The target is an AA1-like domain-containing protein from Penicillium angulare, possibly a single domain of it. The site is a surface of loops and strands that mixes aromatic, polar and charged side chains, and the binder is an antibody Fv.

Target sequence: MKAIYILSALVGTVLSSPAPLPWERPYVTMSFSNDLSGTPAPITVNVPANNISHDITEGGPNKYVSSVQLTDQSHASPNFECRVKVSGPFEYESTLTPSRTFISFGKQVLLNSVSVRCDNH

Starting Fv: VH: QVKLVQSGAEVKKPGASVKVSCKASGYTFTKRDIAWVRQAPGQGLEWIGEIYIYYGITNYAQKFQGRATMTADTSTSTVYMELSSLRSEDTAVYYCARDGDPNQGLDVWGQGTTVTVSS VL: DIQMTQSPSSLSASVGDRVTITCQASQDIHENLNWYQQKPGKAPKLLIYYTSKLQSGVPSRFSGSGSGTDYTFTISSLQPEDIATYYCQQNANYPWTFGGGTKVEIK

Modelled complex:
């Protein structure tokens, strides 16, 4: 847990969870590619673990991928969950967790049709 | 209800080309990929490639790159696979198969098209 | 390319026997493994996807398990209609590749 806690100075007030410091914002790092060898070069994305859907635009409008793999989970809780959604001519959703670190889409998908929502739990 | 119906058997000489058709029905044609898989006599299954009809992109196994061409006609819900520069080792049954939702394998198969390459 | 080594290449068993077929991948395929049944003279039929998920309409005597590089397909009680060749297939990395097949016969 890397959340920032701002302690209230008021006697008798309930301590609230502070906004995290910029360096403590949780995130999950993942790589999108067409094979596990990293060829062609993967597109690596840091996804904030804030339970908000993050559209994957980092590869531009013409990038096709067939898989996603967690590459760094050290900046999120041990119970994080990332929901990976593919939109377009079909809809697909699956989940990355500390115990499931790889999703094959079973086909090529357009990367900018992918969104990811990570919850730090 | 979901069906893939393929064209009939072909006999070809070495060096020729063959074009096999696969007509889909019972689902929205553009929402699923079509893969092609072949099986030589007495042998196992070999993935040739796929066509992602919605985006019009293809992916071929390296062995078939440059010889296989997959196309689709959305007005007839038909996929075509053309294999050029045929050799005797291309003698096989050729299947089209629908790729299911992501991570779900090849869920519907055509009946197969026998292609025989002989002199 | 990921090579899929399937064992045994053939087997004979009696009706009611438990049948086990294995499939080994040349690298971790992260449970992206499917099983197909092909009866003589017919197209293959998908039985199991993603290691253990049963395709709709497939009898519960069929099951799959495994992780990493090692996967298992099981028929809990072999029936006469299960005479077929069974194939594993990975869809973790292109190109998709199949195991060599296991021909199952009744004694």
């Amino acid at each position: 847990m890397k959340a920032i806690y701002i302690l209230s100075a008021l006697v008798g007030t309930v301590l609230s969870s502070p906004a995290p410091l910029p360096w403590e914002r949780p995130y999950v790092t993942m790589s999108f590619s067409n094979d596990l060898s990293g060829t062609p070069a993967p597109i690596t994305v840091n996804v904030p673990a804030n339970n908000i859907s993050h559209d994957i635009t980092e590869g531009g409008p013409n990038k096709y991928v067939s898989s996603v793999q967690l590459t760094d989970q050290s900046h999120a809780s041990p119970n994080f969950e990332c929901r990976v959604k593919v939109s377009g001519p079909f809809e697909y959703e699956s989940t990355l967790t500390p115990s499931r670190t790889f999703i094959s889409f079973g086909k090529q998908v357009l990367l900018n049709s992918v969104s990811v929502r990570c919850d730090n739990h | 209800q979901v069906k893939l119906v393929q064209s009939g058997a072909e006999v070809k000489k070495p060096g020729a080309s063959v074009k096999v058709s696969c007509k889909a029905s019972g689902y929205t044609f553009t929402k699923r990929d079509i893969a092609w898989v072949r099986q030589a006599p007495g042998q196992g299954l070999e993935w040739i490639g796929e066509i992602y009809i919605y985006y019009g992109i293809t992916n071929y196994a390296q062995k078939f790159q440059g010889r296989a061409t997959m196309t689709a006609d959305t007005s007839t819900s038909t996929v075509y696979m053309e294999l050029s520069s045929l050799r005797s080792e291309d003698t096989a049954v050729y299947y089209c198969a629908r790729d299911g939702d992501p991570n779900q394998g090849l869920d519907v198969w055509g009946q197969g098209t026998t292609v025989t390459v002989s002199s | 390319d990921i090579q899929m080594t399937q064992s045994p290449s053939s087997l004979s068993a009696s009706v009611g026997d438990r049948v086990t077929i294995t499939c080994q991948a040349s690298q971790d395929i992260h449970e992206n493994l499917n099983w197909y049944q092909q009866k003589p003279g017919k197209a293959p039929k998908l039985l199991i996807y993603y290691t253990s998920k049963l395709q709709s309409g497939v009898p519960s005597r069929f099951s799959g398990s495994g992780s990493g590089t090692d996967y298992t397909f099981t028929i809990s009680s072999l029936q006469p209609e299960d005479i077929a060749t069974y194939y594993c297939q990975q869809n973790a990395n292109y190109p998709w590749t199949f195991g060599g097949g296991t021909k199952v016969e009744i004694k």

Numbering is sequential along each chain. All structures and changes in binding are computed by a predictive model, and none is measured. Each variant is built on and compared with the baseline, the best design up to that point.

## Variant 1

The predicted effect of heavy-chain I57F on binding is strongly unfavorable. Ile57, in CDR-H2, packs against target Tyr64 and Gln108. Phenylalanine keeps the hydrophobic character in a larger, flatter shape, but the complex cannot be modelled reliably, so the cause is unclear.

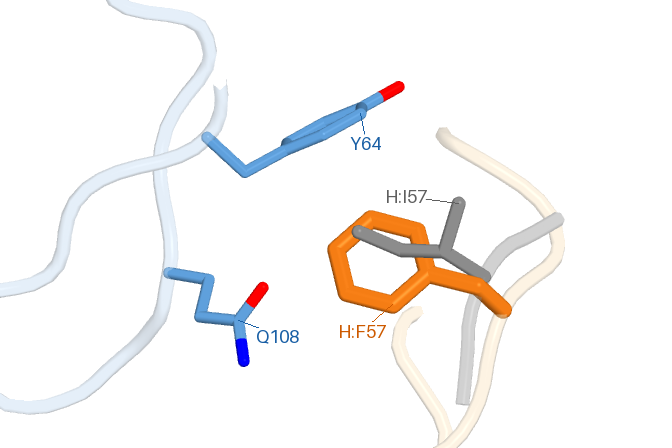
Heavy-chain I57F beside target Tyr64 and Gln108, with the old side chain gray, the new one orange and target residues blue. Dashes in these pictures mark polar contacts in a single prediction; the discussion ignores those that don't recur across predictions.

## Variant 2

For heavy-chain N59Q + light-chain Y50W + N93H, predicted affinity declines sharply. In the baseline, Asn59 grazes target Gln108, Tyr50 hydrogen-bonds to target Arg100, and Asn93 rests on target Asp35. All three grow, and position 50 loses its hydroxyl. No dependable pose emerges to separate their effects.

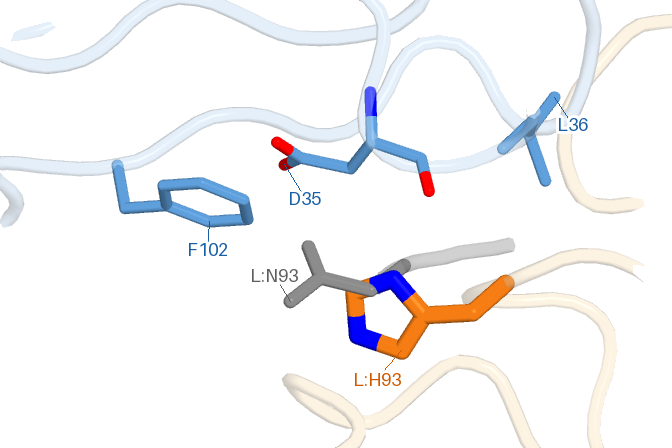
Light-chain N93H near target Asp35, Leu36 and Phe102.

## Variant 3

Heavy-chain G100Y + P102E + light-chain N32T is predicted to be a large regression from the baseline. Gly100 makes a backbone hydrogen bond to target Lys107, and Asn32 touches target Ser104. Pro102 sits against target Phe90, Tyr92, Phe105 and Lys107, a mostly aromatic patch that may suit glutamate poorly, although the variant's placement is unresolved.

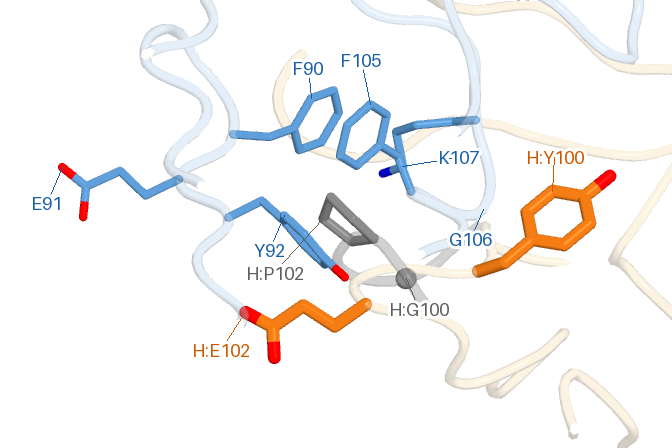
Heavy-chain P102E + G100Y with target Phe90, Tyr92, Phe105 and Lys107.

## Variant 4

Heavy-chain G100S has an unfavorable predicted effect. The glycine reaches target Lys107 through its backbone, which serine could in principle also do. With no reliable model of the complex, the decline is unexplained.

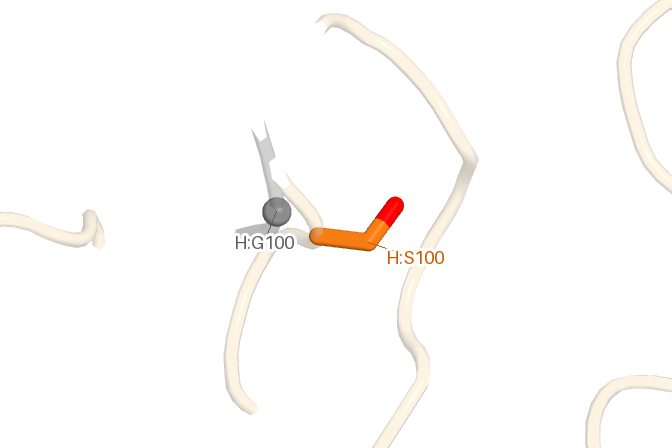
Heavy-chain G100S, with no target residue close enough to draw.

## Variant 5

With heavy-chain T30W + Y55F + light-chain Y50V, modelled affinity falls steeply. Thr30 has no consistent contact, while Tyr55 lies against target Tyr64, Pro89 and Leu110. Valine cannot reproduce the hydrogen bond from Tyr50 to target Arg100, but the pose is uncertain and any of the three could be responsible.

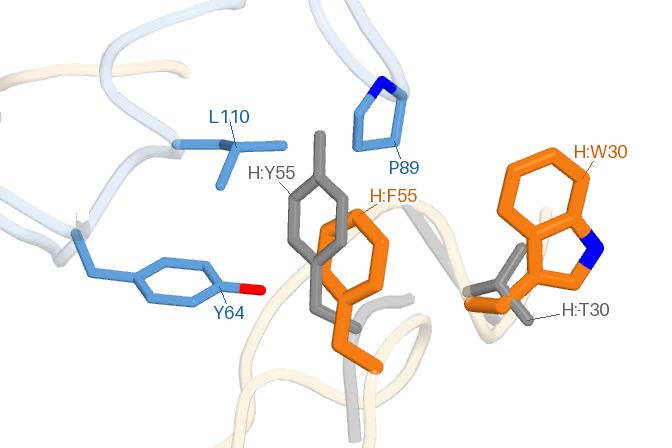
Heavy-chain Y55F + T30W overlaid on the baseline pose, with target Tyr64, Pro89 and Leu110.

## Variant 6

Heavy-chain Y54M + light-chain H30I + W96H is computed to fall far below the baseline. The original rings cover target Pro89, Phe102 and Gly106, respectively. Each is removed or shrunk, plausibly costing flat packing surface, though the variant yields no trustworthy pose.

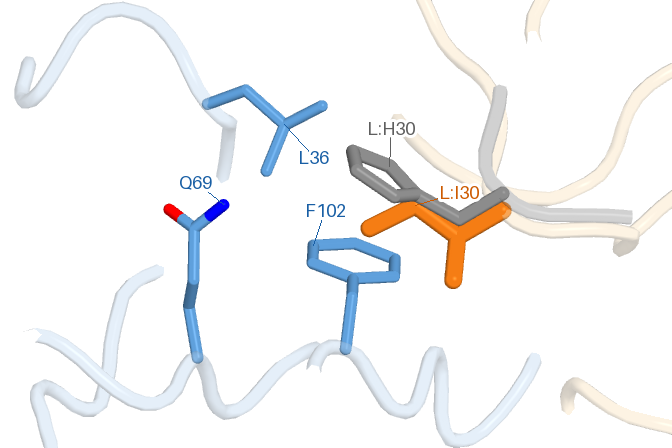
Light-chain H30I overlaid on the baseline pose, with target Leu36, Gln69 and Phe102.

## Variant 7

The predicted effect of heavy-chain I57F + G100S + D101E is favorable, and all three are carried forward. Phe57 still packs on target Tyr64 and Gln108, and Ser100 keeps the backbone bond to target Lys107. Glu101, one methylene longer than the aspartate, reaches target Phe90 where there was no stable contact.

Heavy-chain Asp99 now engages Lys107, and heavy-chain Tyr55 trades Tyr64 for a bond to the target Ser87 backbone. Light-chain Tyr94 loses target Ser66 and its bond to the Gln108 backbone. Since I57F and G100S each fare worse alone, the gain presumably depends on D101E or on the combination.

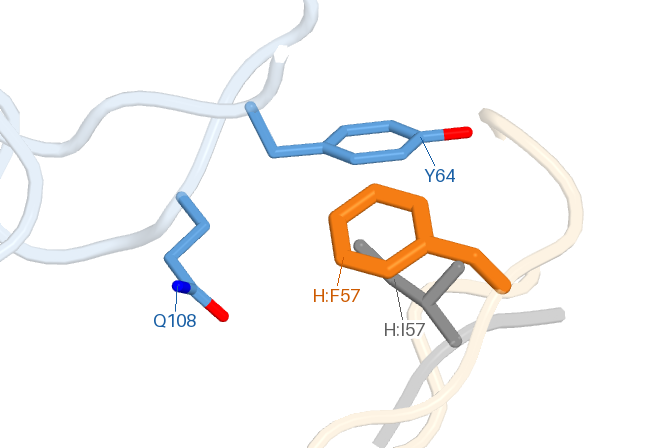
Heavy-chain I57F beside target Tyr64 and Gln108.

## Variant 8

For heavy-chain D33R + N59D + light-chain N91M, predicted affinity drops markedly. Asp33 forms a salt bridge with target Lys107, Asn59 hydrogen-bonds to target Gln108, and Asn91 contacts target Ser104 and Gly106. Arginine would put like charges together at Lys107, a plausible but unisolated cause, and no credible pose is obtained.

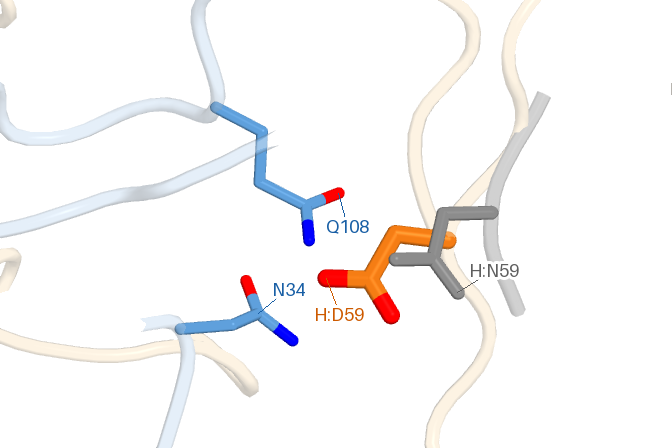
Heavy-chain N59D overlaid on the baseline pose, with target Asn34 and Gln108.

## Variant 9

Light-chain N91I is a predicted regression from the baseline. Isoleucine keeps the backbone bond to target Ser104 but loses asparagine's packing on target Gly106. Heavy-chain Asp99 also disengages from target Lys107, and heavy-chain Tyr55 from target Ser87. The branched, nonpolar side chain may fit poorly against this exposed stretch of backbone.

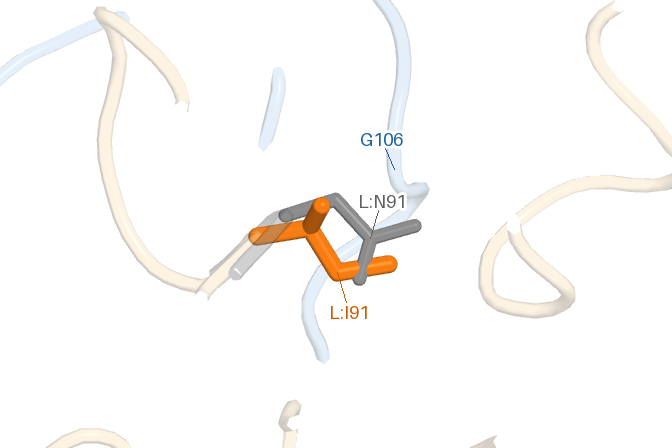
Light-chain N91I beside target Gly106.

## Variant 10

Heavy-chain Y52R + Y55R + F57L has a strongly unfavorable computed effect. These CDR-H2 rings together cover target Tyr64 and the stretch from Lys107 to Leu110, and both tyrosines make hydrogen bonds. The variant cannot be placed with confidence. Losing three rings while adding positive charge near Lys107 is a likely burden.

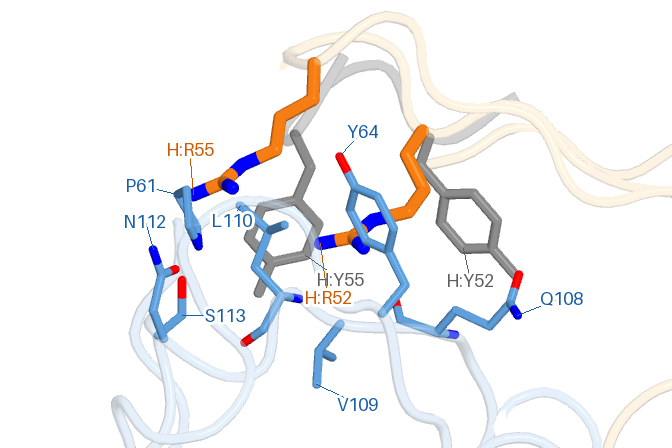
Heavy-chain Y55R + Y52R overlaid on the baseline pose, with target Tyr64, Gln108, Val109 and Leu110.

## Variant 11

With heavy-chain K31W + Y52H + light-chain N91D, predicted affinity declines. Trp31 rests on target Pro89, as the lysine does. His52 still touches target Gln108 but lacks the tyrosine's hydrogen bonds to it and its packing on target Lys107. Asp91 retains target Gly106 but loses the bond to target Ser104. Either set of losses could contribute.

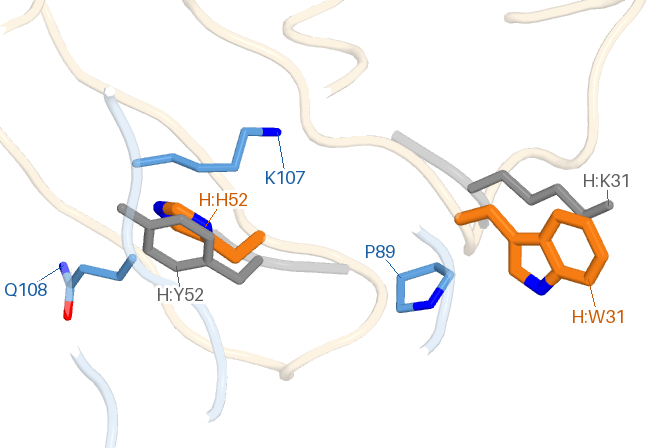
Heavy-chain Y52H + K31W with target Pro89, Lys107 and Gln108.

## Variant 12

Light-chain Y94F is a predicted improvement and joins the baseline. Tyr94, in CDR-L3, packs on target Gln108, whereas Phe94 lies against target Asn34 and forms a backbone-to-backbone hydrogen bond with it. Removing the hydroxyl may let the loop settle toward this edge of the site.

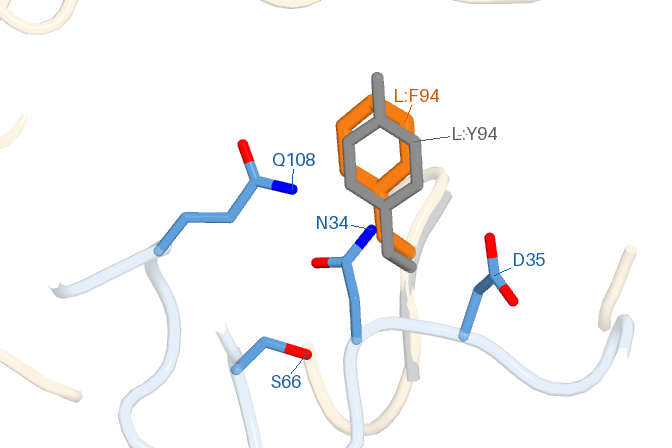
Light-chain Y94F with target Asn34, Asp35, Ser66 and Gln108.

## Variant 13

The modelled effect of heavy-chain S100H is favorable, and it is retained. Histidine gives up the serine's backbone bond to target Lys107 and only brushes that residue and target Phe90. Elsewhere, heavy-chain Asp99 gains a salt bridge to Lys107, while heavy-chain Glu101 and Tyr55 bond to the backbones of target Glu91 and Leu110, respectively.

Heavy-chain Pro102 loses Lys107, and light-chain Phe94 leaves target Asn34. The benefit appears indirect, perhaps arising from a repositioned CDR-H3.

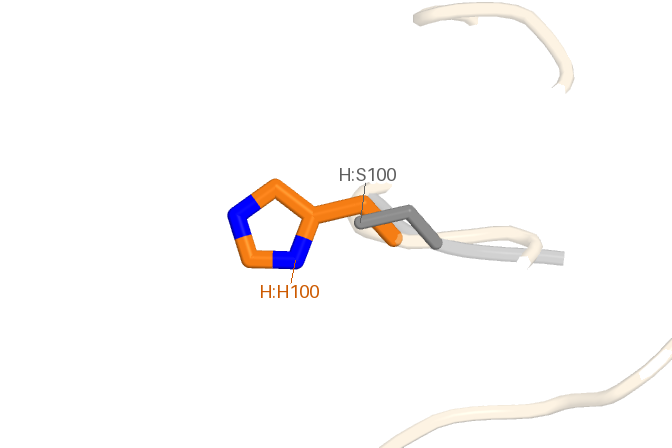
Heavy-chain S100H, with no target residue close enough to draw.

## Variant 14

For heavy-chain E101K, predicted affinity declines. Glu101 packs on target Phe90 and Glu91 and hydrogen-bonds to the Glu91 backbone, whereas lysine merely skims Phe90 and target Lys107. The heavy-chain Asp99 salt bridge also disappears. Although lysine complements the charge of Glu91, this position seems better served by a hydrogen-bond acceptor.

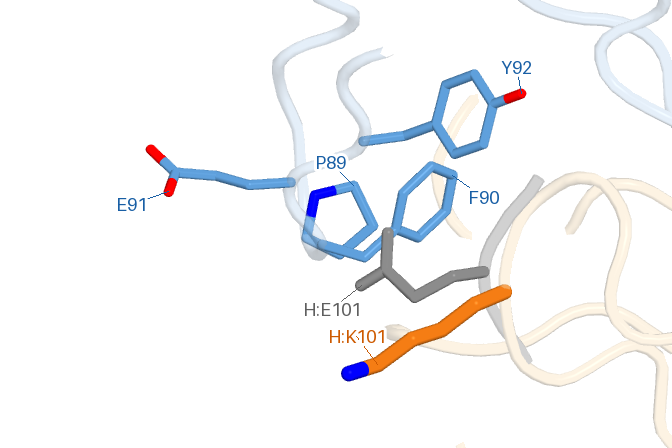
Heavy-chain E101K with target Pro89, Phe90, Glu91 and Tyr92.

## Variant 15

The heavy-chain reversion F57I is predicted to be about level with the baseline, and Phe57 stays. Isoleucine keeps target Tyr64 but loses target Gln108, which light-chain Phe94 picks up along with target Ser66. Heavy-chain Tyr54 and Tyr55 lose some packing. These shifts may offset one another, and the ring at position 57 appears dispensable in this background.

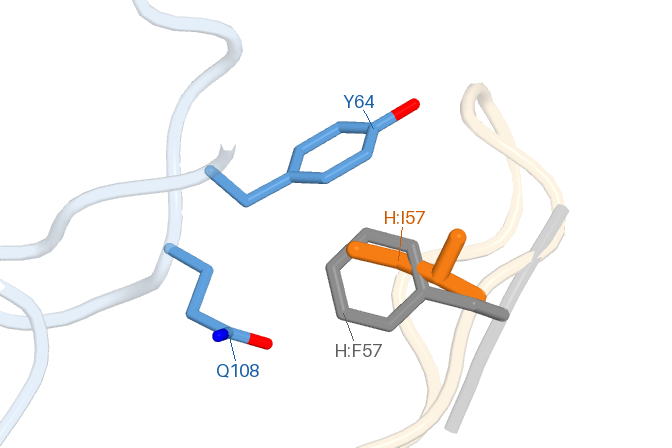
Heavy-chain F57I beside target Tyr64 and Gln108.

## Variant 16

Heavy-chain E50W has a strongly unfavorable predicted effect. Glu50 lies just within reach of target Lys107, while tryptophan packs on both Lys107 and target Gln108. However, heavy-chain Tyr54 loses target Gly88, and heavy-chain Tyr55 exchanges target Phe90 and Val109 for Pro89. The indole may displace CDR-H2, and it removes a negative charge near the lysine.

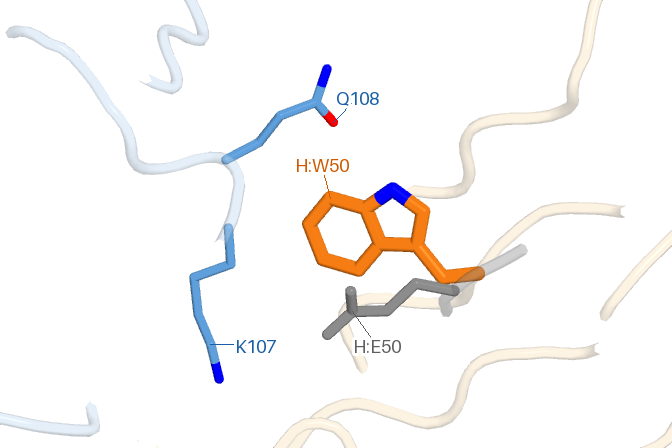
Heavy-chain E50W beside target Lys107 and Gln108.

## Variant 17

With heavy-chain Y52D, computed affinity falls sharply. Tyr52 packs on target Lys107 and Gln108 and hydrogen-bonds to the Gln108 backbone. No reliable pose is found with aspartate, whose charge probably cannot compensate for the lost reach and aromatic surface.

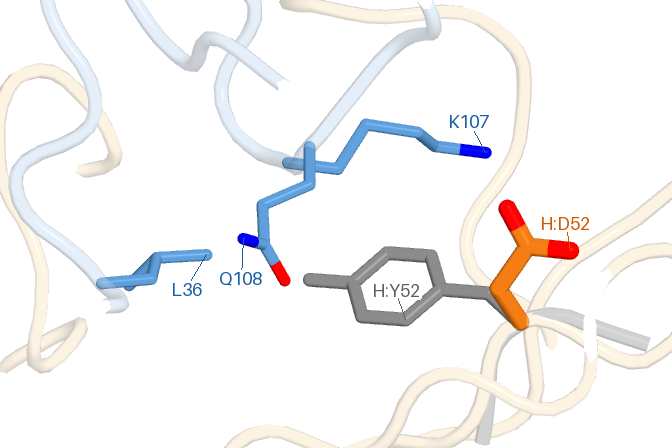
Heavy-chain Y52D overlaid on the baseline pose, with target Leu36, Lys107 and Gln108.

## Final design

The best design is variant 13, which differs from the start by heavy-chain I57F + G100H + D101E + light-chain Y94F. It is predicted to bind far better than the starting Fv, with moderate confidence in the interface.

Final Fv: VH: QVKLVQSGAEVKKPGASVKVSCKASGYTFTKRDIAWVRQAPGQGLEWIGEIYIYYGFTNYAQKFQGRATMTADTSTSTVYMELSSLRSEDTAVYYCARDHEPNQGLDVWGQGTTVTVSS VL: DIQMTQSPSSLSASVGDRVTITCQASQDIHENLNWYQQKPGKAPKLLIYYTSKLQSGVPSRFSGSGSGTDYTFTISSLQPEDIATYYCQQNANFPWTFGGGTKVEIK

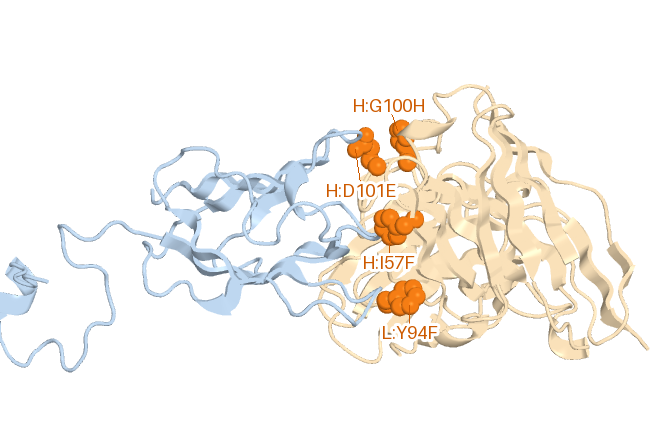
The final complex, with the target pale blue, the binder pale orange and side chains that differ from the start as orange spheres.

The predictions favor acidic side chains around target Lys107, with heavy-chain Asp33 and Asp99 forming salt bridges and Glu50 nearby. They also favor aromatic cover from heavy-chain Tyr52, Tyr54 and Tyr55 over the target's Gly88–Phe90 and Lys107–Leu110 segments, while position 57 accepts phenylalanine or isoleucine in the final background. In CDR-H3, the preferred arrangement has histidine at 100, glutamate at 101 to bond with the target Glu91 backbone, and Pro102 against the target's aromatic patch.

On the light chain, the predictions favor Asn91 at target Ser104 and Gly106, and Phe94, which finally rests on target Asp35 and Leu36. His30, Tyr50 and Trp96 also contact the target, but are varied only in groups.

The single substitutions to avoid are tryptophan at heavy-chain 50, aspartate at heavy-chain 52, lysine at heavy-chain 101 and isoleucine at light-chain 91. Variants that strip several interface rings or add positive charge near Lys107 are also predicted to bind less well.